# Side-chain swaps in a minibinder against a SnoaL-like domain-containing protein

The target was a SnoaL-like domain-containing protein.

Target sequence: MGDALKDTRAAVEAYLAALNAHDADAVAACVAEDFVNEHTSSLGRSRSGRAEYRAALTGFLEDFGDLHYLPERFLVDGESAAVPYVMTFRMRSAGDRPVRVRGVFVFTVAHGLITRRTDYWDSGEVQRQLA

Starting binder: SDDDDLDDAEVRKKARKLMKKVMKIKEKNPGNTDEEFREKQRQAIQAAFWALQDGSARAVKLTEKLLEELQ

All structures and binding effects described here were computed, not observed.

## Helix 1 arginines and hydrophobic contacts

The binder mutant Arg16Leu behaved in the predictions as a severely compromised binder. On helix 1, Arg16 had formed salt bridges with target Glu62 and Asp63. Leucine cannot pair with either carboxylate, which probably explained why no reliable bound arrangement emerged.

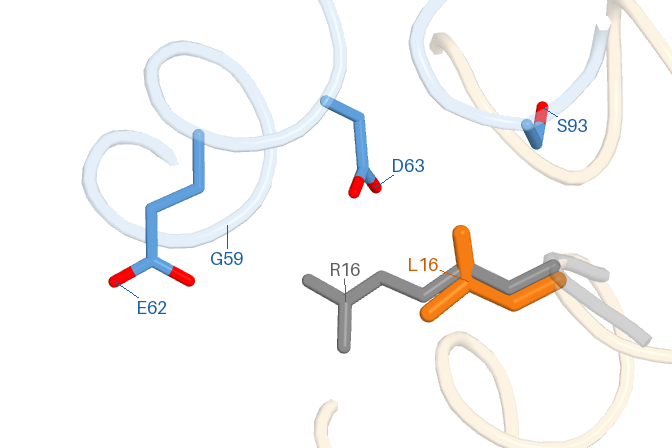
Arg16Leu near target Glu62 and Asp63, with the old side chain gray, the new one orange and target residues blue. Each close-up shows one of several predicted models, with close polar atoms joined by dashes; the text goes by what most predictions agree on, which may be fewer bonds.

For the Arg12Glu mutant, the interface was predicted to bind far worse. Binder Arg12 had rested against target Gly59 and Phe60 and paired with Asp63. Glutamate would bring a negative charge to that acidic site, and the mutant found no dependable placement.

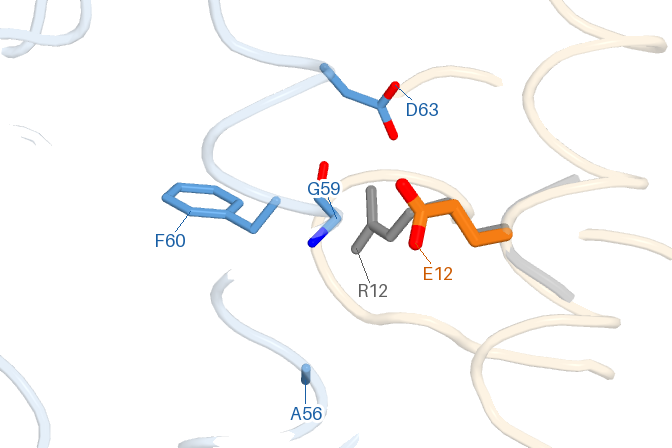
Arg12Glu, superimposed on the earlier pose, near target Gly59, Phe60 and Asp63.

The predicted effect of Leu62Val, on helix 3, was neither stronger nor weaker binding. Both side chains lay against target Leu43, suggesting that a smaller aliphatic group sufficed. The starting sequence remained the working design.

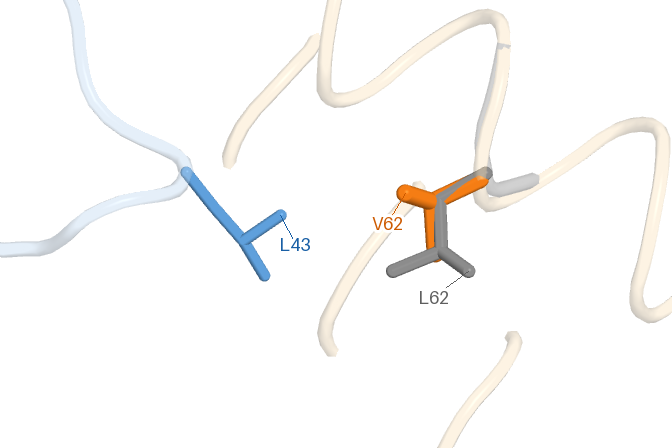
Leu62Val beside target Leu43.

Following Phe49Arg, predicted binding was sharply reduced. On binder helix 2, Phe49 had occupied a pocket formed by target Phe64, Phe89, Met91, Trp121 and Val126. Burying a charge among these nonpolar groups would be costly, and the complex was no longer modelled with confidence.

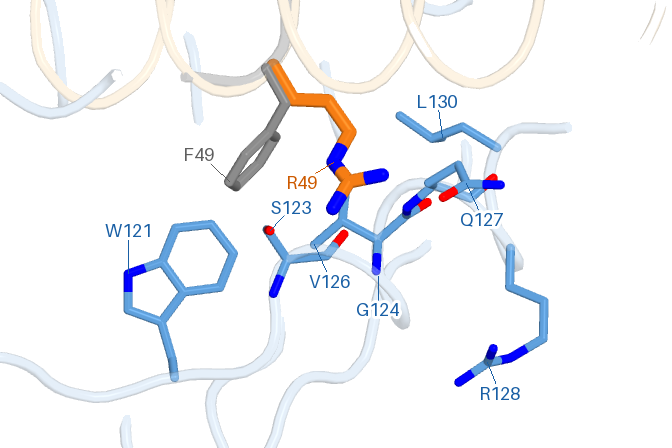
Phe49Arg, superimposed on the earlier pose, near target Trp121, Val126 and Leu130.

## The end of helix 2 and its neighbors

The computed effect of Asp54Thr on binding was favorable. Threonine kept the contacts with target His39, Gly44 and Arg45, along with the backbone-mediated hydrogen bonds to Arg45 and Arg47. The hydrogen bond to His39 disappeared, as did one from binder Gly55 to target Arg45, so the contacts did not explain the gain. The swap entered the working design.

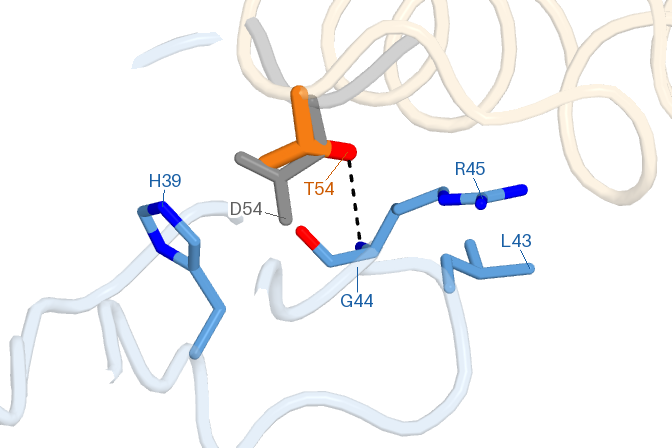
Asp54Thr beside target His39, Gly44 and Arg45.

If Arg12Tyr/Leu52Tyr/Leu62Phe were made, binding would be expected to suffer severely. No convincing complex was obtained. The mutant gave up the Arg12 salt bridge and put larger rings where binder Leu52 had met target Asp63, Phe64 and Met91, and where binder Leu62 had met target Leu43. Lost charge pairing and possible crowding could not be separated.

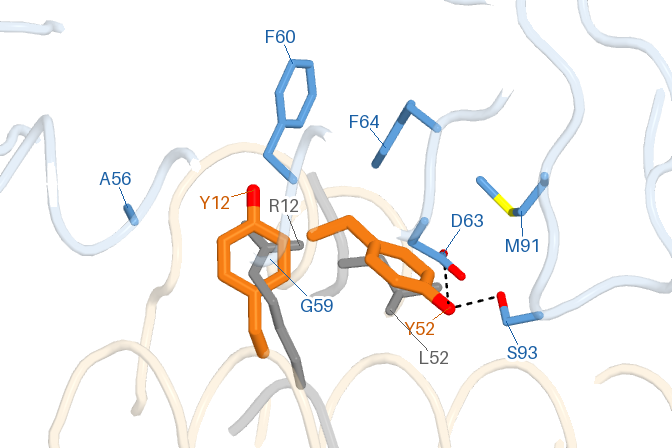
Leu52Tyr and Arg12Tyr near target Phe60, Asp63, Phe64 and Met91.

Mutant Phe49Leu/Gly55Lys/Ala59Leu was modelled as a much poorer binder. Its position on the target became uncertain. Leucine removed the aromatic ring from the pocket, while the other swaps enlarged binder residues that had only grazed target Arg45 and Arg47 (position 55) or Leu43 (position 59). Any of the three could have contributed.

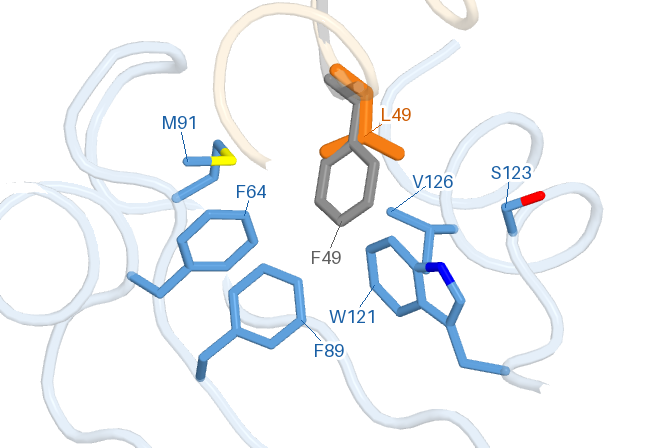
Phe49Leu among target Phe64, Phe89, Met91, Trp121 and Val126.

For Ala47Gly, the interface was expected to bind no differently. The alanine had merely brushed target Leu43, so its methyl group apparently mattered little. Contacts shifted elsewhere, with binder Met19 reaching target Met91 and Leu130, but the swap was not kept.

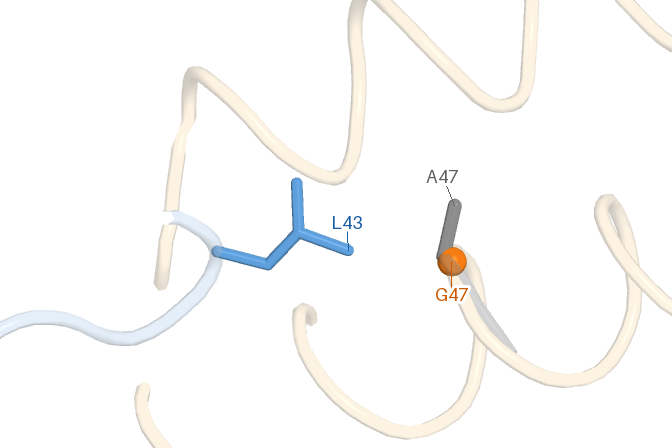
Ala47Gly beside target Leu43.

The predicted effect of Gln53Met was stronger binding. Glutamine had touched target Phe64 and Trp121; methionine retained both and also reached Phe60 and Met87. A flexible nonpolar chain plausibly suited this largely aromatic surface better than a polar amide. Met53 joined Thr54 in the working design.

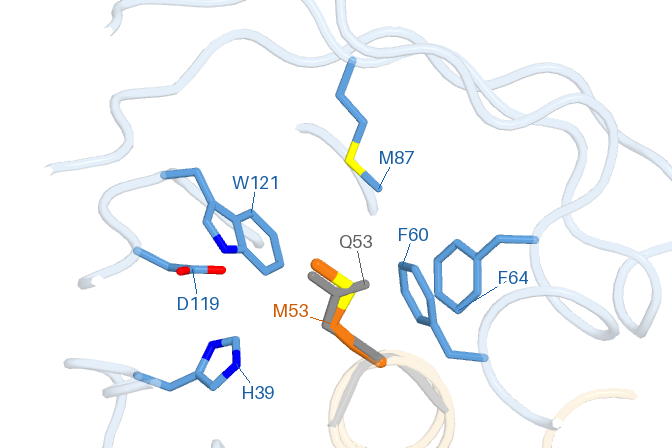
Gln53Met among target Phe60, Phe64, Met87 and Trp121.

## The acidic patch and the aromatic pocket

Following Arg12His, modelled binding was reduced. Histidine still contacted target Gly59, but a hydrogen bond replaced the salt bridge to Asp63. A shorter, mostly neutral side chain seemed only a partial substitute, and the working design kept arginine.

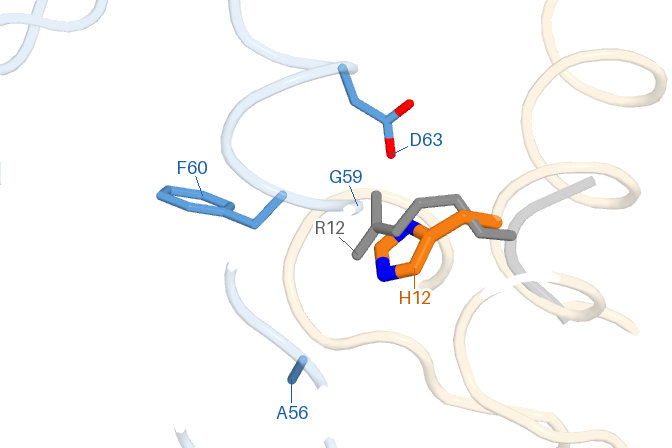
Arg12His near target Gly59 and Asp63.

The calculated effect of Phe49Lys on binding was strongly unfavorable. No well-defined complex remained. As with arginine, the probable cause was the exchange of a pocket-filling ring for a charged chain.

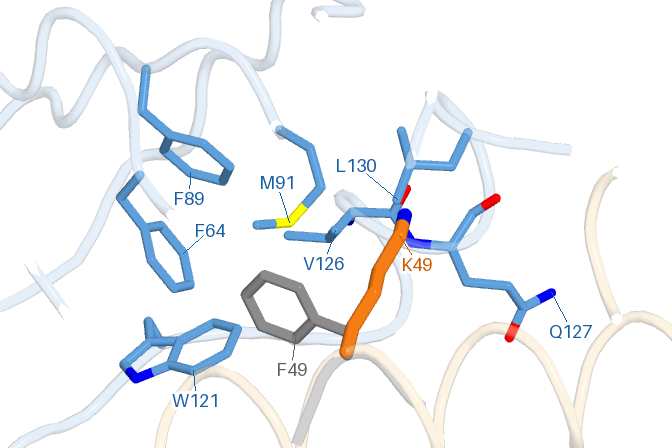
Phe49Lys, superimposed on the earlier pose, near target Phe64, Phe89, Met91 and Trp121.

With Asp3Tyr/Phe49Val/Thr54Ser, binding was predicted to be greatly weakened. None of the new residues held a stable target contact, and binder Asp8 and Arg16 lost salt bridges to target Arg45 and Glu62, respectively. Binder Asp3 had been peripheral, so an underfilled pocket at position 49 was a plausible cause, although none of the three swaps was tested alone.

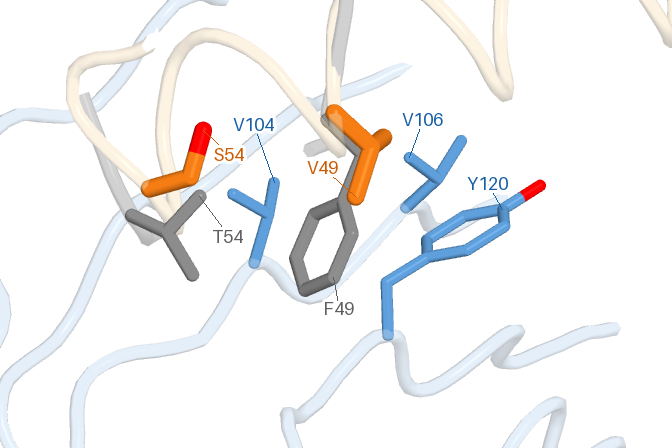
Phe49Val and Thr54Ser, with the earlier binder superimposed on the new pose, shown with target Val104, Val106 and Tyr120.

## The binder's turn and the target loop

Mutant Ala47Tyr/Thr54Gln/Gly55Met behaved computationally as a far weaker binder. Each new residue found partners on the target: Tyr47 met Leu43, Gln54 hydrogen-bonded to His39, and Met55 reached Ala56. However, binder Met23, Leu52 and Met53 lost contact with target Leu130, Asp63 and Phe60, respectively. The added bulk may have shifted the binder at the expense of its wider fit.

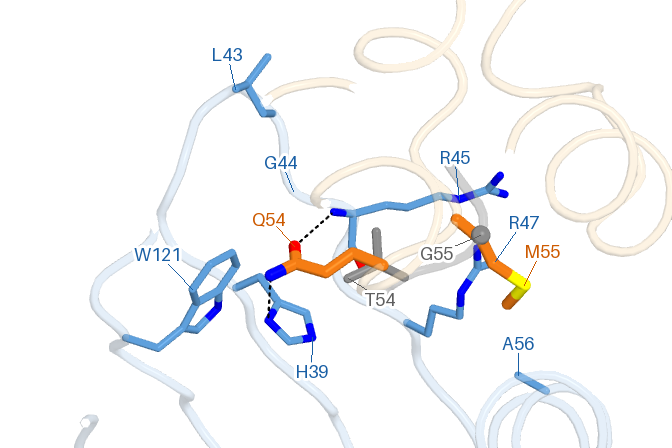
Thr54Gln and Gly55Met near target His39, Arg45, Arg47 and Ala56.

For Gln41Leu/Ala57Pro/Arg58Ala, the interface was predicted to bind better. Binder Leu41 made no lasting target contact, Pro57 only skimmed target Arg45, and Ala58 lacked the arginine's hydrogen bond to the target Ser42 backbone. Among other shifts, binder Asp8 and Arg16 gained contacts with target Ala56 and Ser93, while Asp8 lost its salt bridge to Arg45.

These exchanges did not clearly explain the improvement. Proline may have steadied the start of helix 3, but no single swap could be credited. All three were carried into the working design.

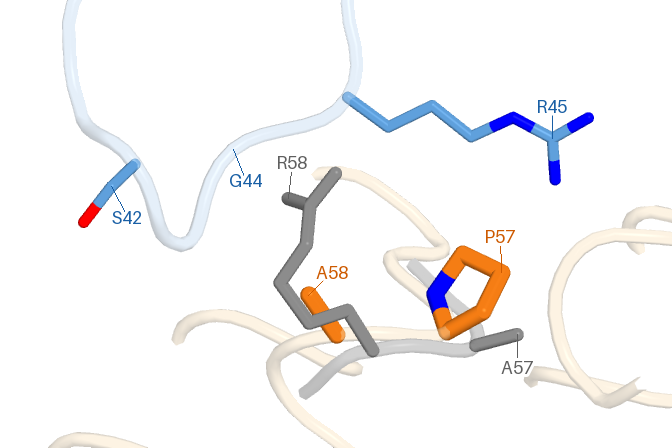
Arg58Ala and Ala57Pro near target Ser42, Gly44 and Arg45.

## Around the target's C-terminal helix

The expected effect of Lys13Ala/Lys26Val/Arg42Gly was essentially unchanged binding. Binder position 13 made no persistent target contact before or after. Val26 still touched target Ala131 and removed a positive charge near target Arg97, whereas Gly42 gave up most of the contact with target Gln127. The effects may have been small or offsetting, and the swaps were not adopted.

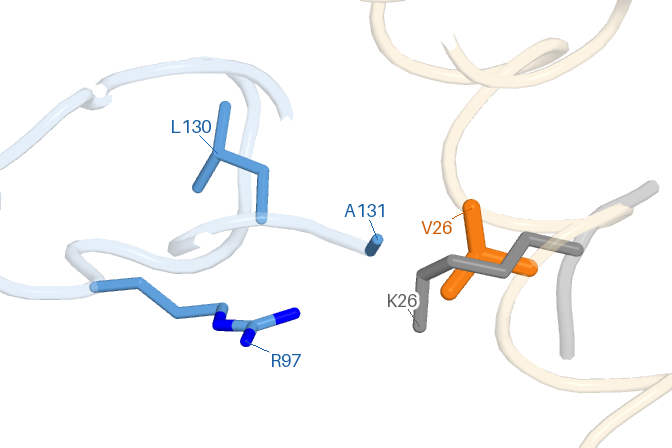
Lys26Val, from the triple mutant, near target Arg97, Leu130 and Ala131.

Following Phe49Tyr, predicted binding was reduced. Tyrosine touched the same pocket residues as phenylalanine, so the cost may have come from placing a hydroxyl in nonpolar surroundings. Binder Arg16 also lost contact with target Ser93. Phenylalanine was retained.

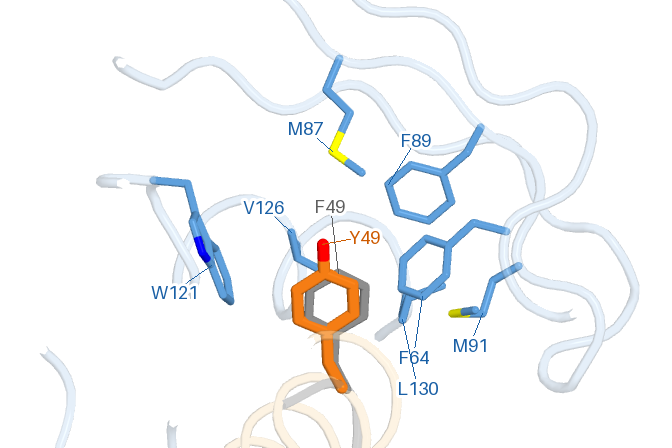
Phe49Tyr among target Phe64, Phe89, Met91, Trp121 and Val126.

The computed effect of Gln46Asp on binding was negligible. Aspartate preserved the hydrogen bond to target Ser123 and the contact with Gln127, suggesting that either polar side chain could serve. The working design kept glutamine.

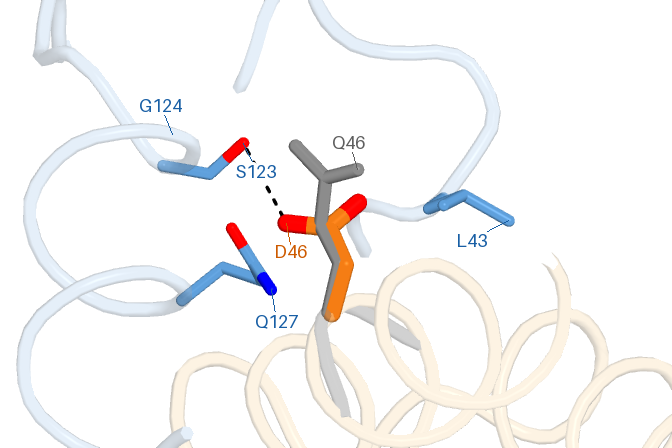
Gln46Asp near target Ser123 and Gln127.

If Lys26Val were made alone, binding would be expected to stay about the same. Valine again maintained contact with target Ala131 while removing the like charge near Arg97, implying that this repulsion mattered little. The swap was not carried forward.

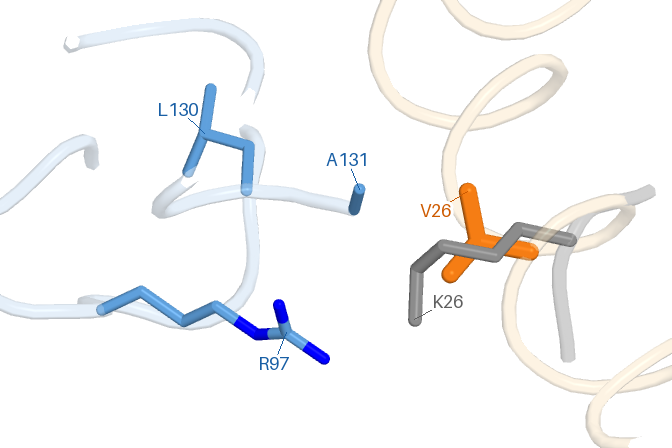
Lys26Val alone near target Arg97, Leu130 and Ala131.

## The interface as a whole

The best design carried Gln41Leu/Gln53Met/Asp54Thr/Ala57Pro/Arg58Ala and was predicted to bind far better than the start, with a confidently modelled interface.

Final binder: SDDDDLDDAEVRKKARKLMKKVMKIKEKNPGNTDEEFREKLRQAIQAAFWALMTGSPAAVKLTEKLLEELQ

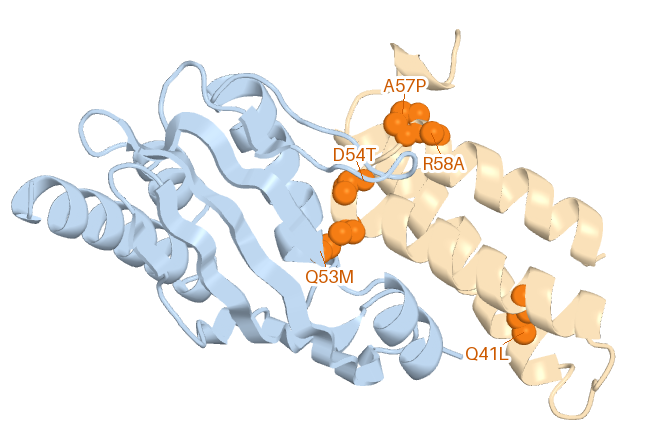
The final complex, with the target pale blue, the binder pale orange and side chains that differ from the start as orange spheres.

The predictions favored a nonpolar center on binder helix 2, with phenylalanine at 49 and methionine at 53 against the target surface around Phe64 and Trp121. Beside it, they favored arginines at binder positions 12 and 16, facing the acidic patch of target Glu62 and Asp63. Threonine was preferred to aspartate at 54, against the target loop, and Leu41, Pro57 and Ala58 were favored as a group. Binder positions 26, 46, 47 and 62 each tolerated a smaller residue without benefit.

The predictions argued against replacing either arginine with a neutral or acidic residue, and against putting a charge or hydroxyl at 49. On the less direct evidence of combined swaps, they also disfavored shrinking residue 49 or adding several bulky side chains around the end of helix 2.